# Side-chain replacements in a minibinder against an Oceanospirillaceae cyclic nucleotide-binding domain protein

The target is a cyclic nucleotide-binding domain-containing protein from Oceanospirillaceae, possibly represented here by a single domain.

Target sequence: MLSKLDDSKLKLLAFTSRLVEYRAGDYLFYKDDPADDVYLIMQGEAEVMAKPDCDEESCTEKVVLTRTSGDLIGEMAVISKQGRSAAIRARDGLKVLRIEGDMFVKLLTSNSDVALDVMRQLSDKLAEAQETNNLLQRQLSTQVCGGP

The binder has 94 residues and starts as: SILDLVGPSAYDEVKELLDTAELVEHGDLSKAERKAKIDYAISILDEIADKISADVYQYLGQIIFGAMLDSGFDDEADAFIDKAYKKVVEMRNS

The site on the target is mostly helical. Leu12, Ala14, Phe15, Met103 and Leu107 supply a nonpolar surface, accompanied by polar and charged residues such as Lys11, Thr16, Lys106 and Ser110. The binder meets it with helices 3 and 4.

All structures and binding effects described here are predicted by computation, not measured in a laboratory. Each step modifies the incumbent, the best design so far, and is judged against it.

## Step 1: Gly61Leu/Asp70Glu

Gly61Leu/Asp70Glu gives a large predicted loss. On the binder's helix 3, Gly61 only grazes target Phe15, while Asp70 forms a salt bridge with target Lys106. The variant cannot be placed reliably, so its contacts are unknown. Glutamate keeps the charge, which makes crowding by leucine a plausible cause, but the two effects are not separated.

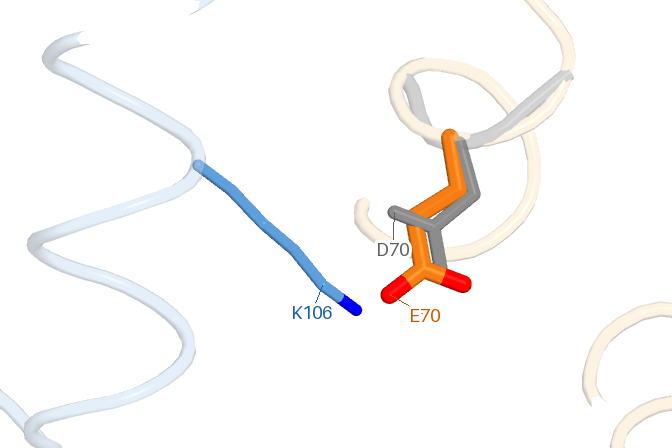
Asp70Glu near target Lys106, overlaid on the incumbent's pose, with the old side chain gray, the new one orange and target residues blue. These views use one predicted model apiece and draw its polar contacts as dashes; the text counts only contacts that most of the models share.

## Step 2: Gly61Tyr/Phe65Met

The Gly61Tyr/Phe65Met variant ranks far lower. Binder Phe65, on helix 3, lies against target Leu12, Thr16, Met103 and Leu107. No dependable complex emerges for the variant. Flexible methionine may fill this patch less well than a ring, or tyrosine may not fit beside target Phe15.

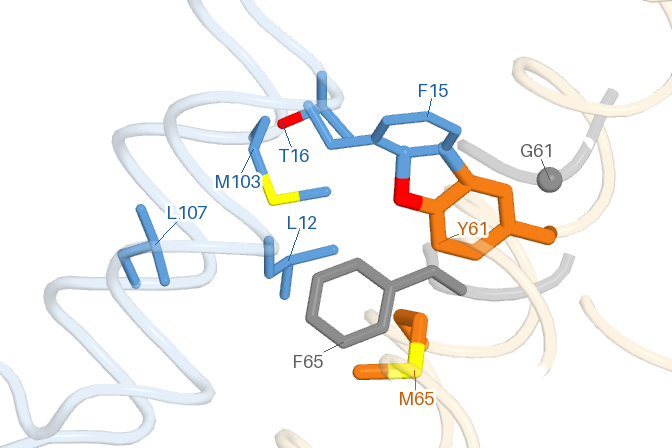
Phe65Met and Gly61Tyr with target Leu12, Phe15, Thr16, Met103 and Leu107.

## Step 3: Gln62Thr

Gln62Thr is predicted to weaken binding greatly. From helix 3, binder Gln62 hydrogen-bonds to the backbone of target Phe15 and rests against Phe15 and Thr16. The variant's placement is uncertain, but threonine, although polar, is probably too short to reach that backbone.

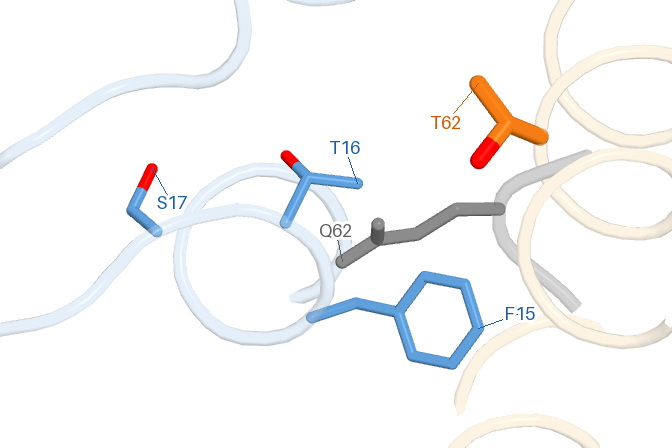
Gln62Thr beside target Phe15, Thr16 and Ser17.

## Step 4: Leu69Gln/Ala84Ile

Leu69Gln/Ala84Ile makes a much poorer predicted binder. Binder Leu69, on helix 3, touches target Lys106 and Ser110, and Ala84, on helix 4, touches target Phe15. The new contacts are unresolved. Glutamine may give up nonpolar packing along the lysine's carbon chain, and isoleucine may crowd the phenyl ring.

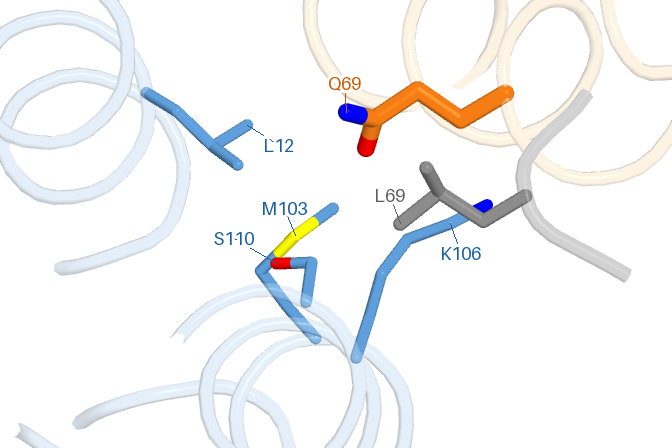
Leu69Gln with target Leu12, Met103, Lys106 and Ser110.

## Step 5: Gly61Tyr/Leu69Ile

With Gly61Tyr/Leu69Ile, predicted affinity is far lower, and no clear binding mode remains. Tyrosine again adds bulk where glycine sits near target Phe15. Isoleucine stays nonpolar but branches closer to the backbone, which may alter the fit against target Lys106 and Ser110. Either could be responsible.

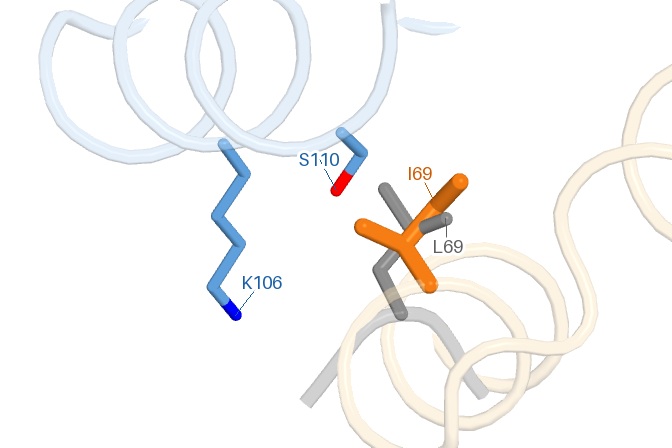
Leu69Ile next to target Lys106 and Ser110.

## Step 6: Gly61Met/Asp82Gln

A large predicted loss follows Gly61Met/Asp82Gln. Binder Asp82, on helix 4, makes a salt bridge with target Lys11 that neutral glutamine cannot reproduce. The variant has no trustworthy modelled position. Every enlargement of binder Gly61 accompanies a large loss, suggesting limited room, although none is tested alone.

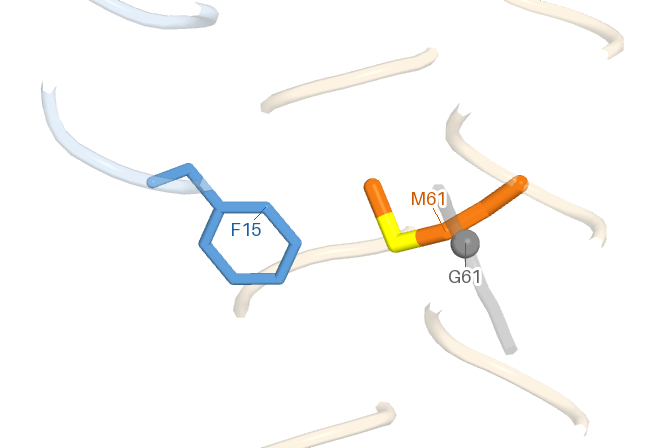
Gly61Met beside target Phe15.

## Step 7: Asp82His/Tyr85Arg

Asp82His/Tyr85Arg ranks lower, though less severely than the preceding variants. Binder Tyr85, on helix 4, lies against target Lys11 and Ala14. The pair removes that lysine's acidic partner and introduces a positive charge nearby. Repulsion or lost ring packing could explain the result, but the modelled complex is too uncertain to tell.

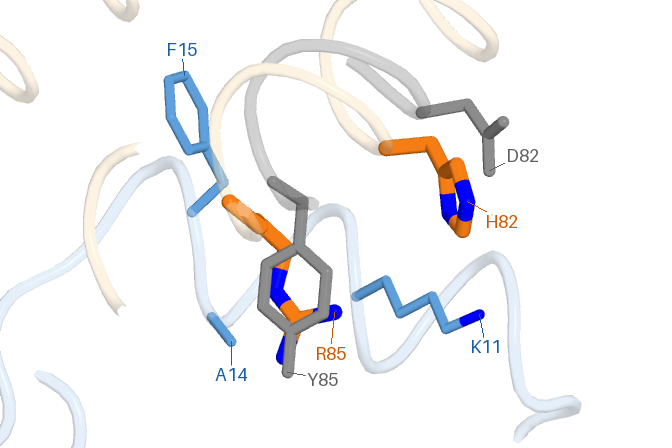
Tyr85Arg and Asp82His with target Lys11, Ala14 and Phe15.

## Step 8: Gln58Val/Asp70Thr

Gln58Val/Asp70Thr is predicted to weaken binding. Binder Gln58, on helix 3, touches target Phe15 and hydrogen-bonds to its backbone. Valine's side chain cannot make that bond, and threonine lacks the charge to pair with target Lys106. Either loss may matter, and no reliable structure distinguishes them.

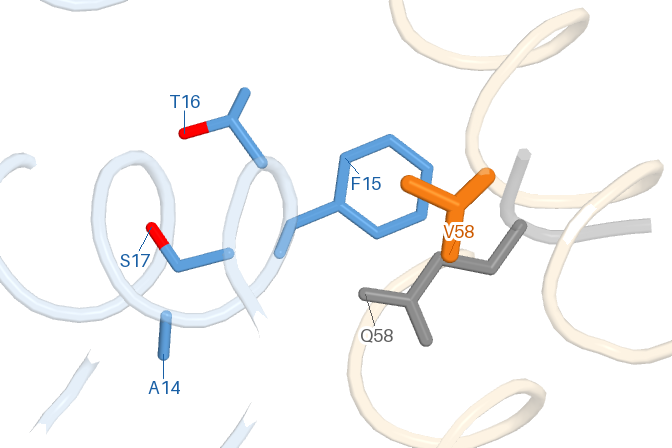
Gln58Val near target Ala14, Phe15, Thr16 and Ser17.

## Step 9: Gln62Trp/Phe65Ile

Predicted affinity is much lower for Gln62Trp/Phe65Ile, whose orientation on the target is unsettled. Bulky tryptophan replaces the amide that bonds to the backbone of target Phe15, while isoleucine offers less surface to target Met103 and Leu107. Both changes plausibly contribute.

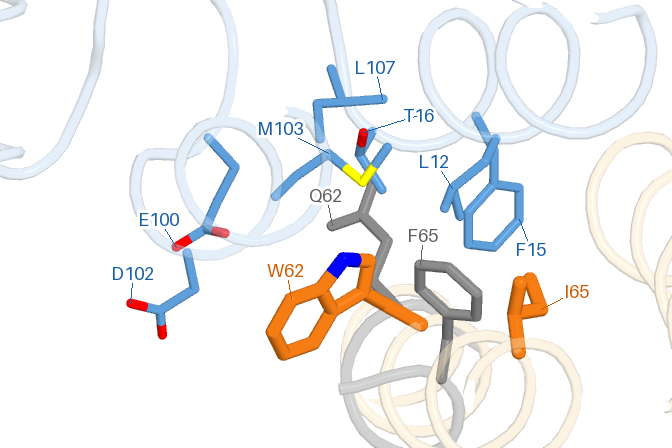
Gln62Trp and Phe65Ile among target residues including Leu12, Phe15, Thr16, Met103 and Leu107.

## Step 10: Leu69Tyr

Leu69Tyr ranks far lower, so the starting design remains the incumbent. Binder Leu69 fits against target Lys106 and Ser110, whereas the tyrosine variant finds no convincing placement. A long, rigid ring may be too large for this spot.

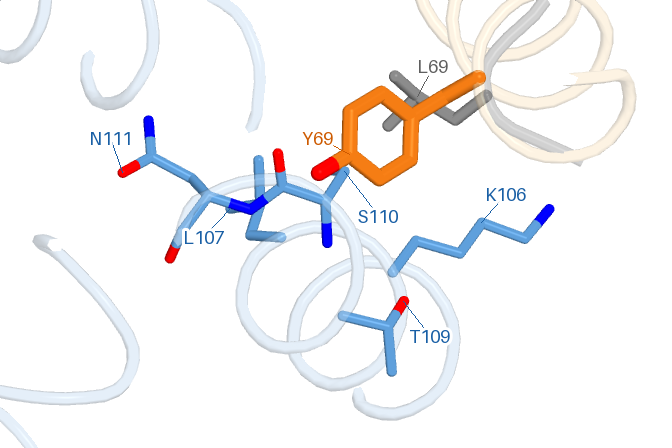
Leu69Tyr overlaid on the incumbent's pose, with target Lys106, Leu107, Thr109, Ser110 and Asn111.

## Step 11: Asp78Tyr

Asp78Tyr gives a large predicted gain and is carried forward. Binder Asp78, on helix 4, has no consistent contact with the target. Tyrosine reaches target Leu12 and Asn111 and hydrogen-bonds to Ser110. It appears to suit this mixed surface by offering a ring for packing and a hydroxyl for a polar partner.

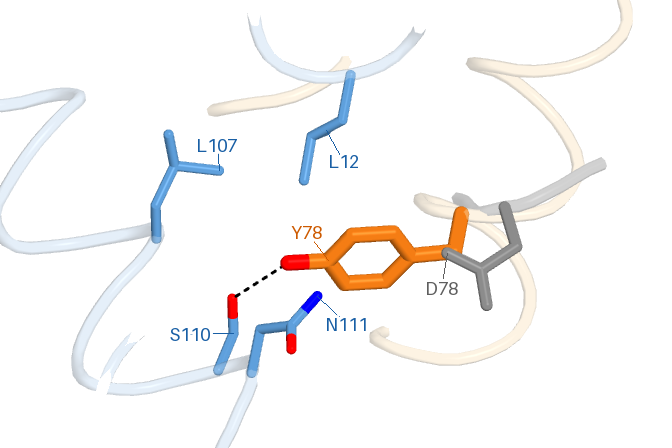
Asp78Tyr with target Leu12, Leu107, Ser110 and Asn111.

## Step 12: Ile63Lys/Ile81Ala

Ile63Lys/Ile81Ala makes a much better predicted binder, and both replacements join Tyr78 in the incumbent. On helix 3, binder Ile63 has no lasting target contact, whereas Lys63 forms a salt bridge with Glu100 on a target strand. On helix 4, Ile81 touches target Leu12 and Phe15, while Ala81 keeps only Phe15.

Other contacts shift too. Binder Gln62 adds a hydrogen bond to the backbone of target Ser17, and binder Phe65 trades target Leu12 for Phe15. Binder Asp82 loses its salt bridge with target Lys11, and binder Val88 loses contact with target Phe15. The new charge pair may help, and alanine may let the helices settle differently, but neither replacement can be credited alone.

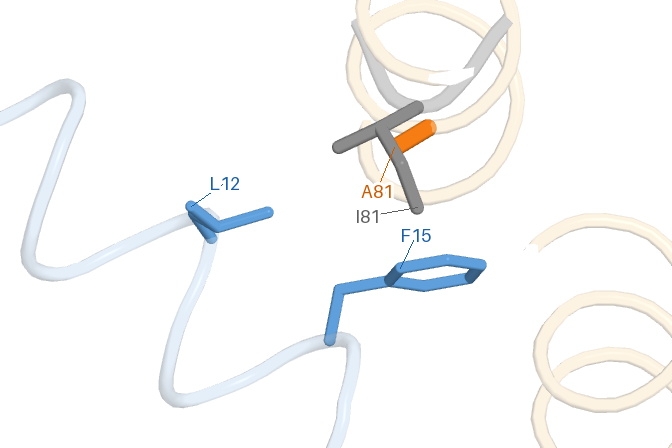
Ile81Ala beside target Leu12 and Phe15.

## Step 13: Tyr78Phe

Tyr78Phe is predicted to weaken binding sharply. Phenylalanine still touches target Leu12 and Asn111, and binder Phe65 regains contact with Leu12. At target Ser110, however, simple packing replaces the hydrogen bond. Since only the hydroxyl is removed, that bond is probably an important part of tyrosine's contribution. The incumbent keeps Tyr78.

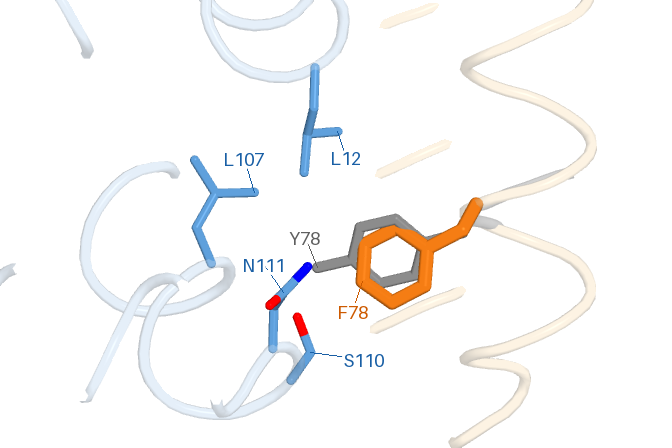
Tyr78Phe with target Leu12, Leu107, Ser110 and Asn111.

## Step 14: Gln62Val/Leu69Pro

The Gln62Val/Leu69Pro variant ranks far lower and cannot be positioned with confidence. Valine cannot reproduce the glutamine's hydrogen bonds to the backbone of target Phe15 and Ser17. Proline removes the leucine that meets target Lys106 and Ser110, and it may also distort helix 3.

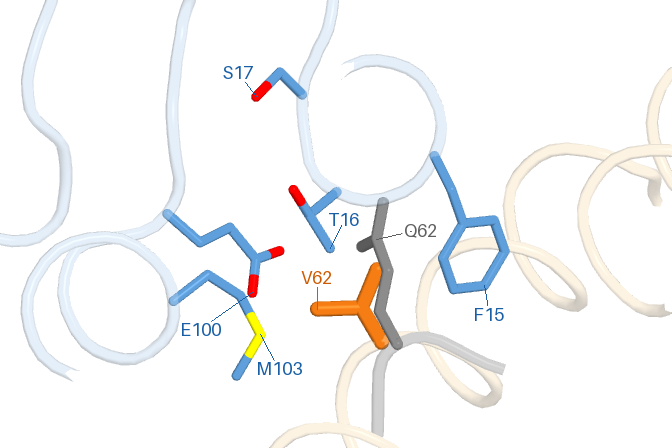
Gln62Val near target Phe15, Thr16, Ser17, Glu100 and Met103.

## Step 15: Leu69Tyr

Applied to the current incumbent, Leu69Tyr again brings a large predicted loss and is dropped. Leucine still contacts target Lys106 and Ser110, and the tyrosine variant again lacks a well-defined complex. The same result in two backgrounds suggests a local problem of fit.

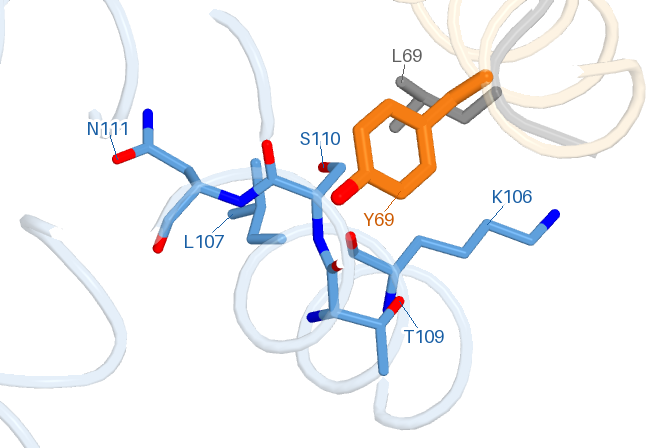
Leu69Tyr overlaid on the current incumbent's pose, with target Lys106, Leu107, Thr109, Ser110 and Asn111.

## Final design: Ile63Lys/Asp78Tyr/Ile81Ala

The best design of the series carries Ile63Lys/Asp78Tyr/Ile81Ala. It ranks far higher than the start, and its interface is predicted with confidence.

Final sequence: SILDLVGPSAYDEVKELLDTAELVEHGDLSKAERKAKIDYAISILDEIADKISADVYQYLGQKIFGAMLDSGFDDEAYAFADKAYKKVVEMRNS

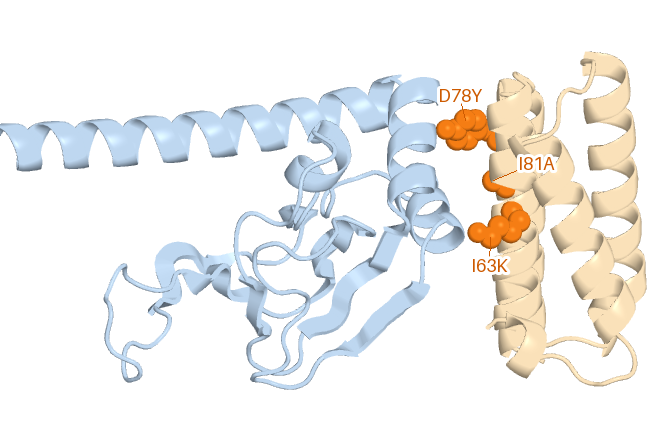
The final complex, with the target pale blue, the binder pale orange and the side chains that differ from the start as orange spheres.

## What this target wants from a binder

The predictions favor a binder that surrounds target Phe15 without crowding it. Binder Phe65 and Tyr85 supply aromatic surfaces, with Phe65 also covering target Thr16, Met103 and Leu107, while binder positions 61, 81 and 84 stay small. Glutamines at binder positions 58 and 62 reach the target backbone around Phe15 and Ser17.

Around that core, the favored design has tyrosine at 78 bonding to target Ser110 and leucine at 69 against target Lys106 and Ser110. Binder Lys63 and Asp70 pair with target Glu100 and Lys106, respectively. The salt bridge to target Lys11 appears dispensable in this arrangement.

Support is clearest for binder Gln62, Leu69 and Tyr78, where single replacements argue against threonine, tyrosine and phenylalanine, respectively. On the less direct evidence of paired replacements, the predictions also disfavor bulk at 61 or 84, loss of the rings at 65 or 85, and proline at 69.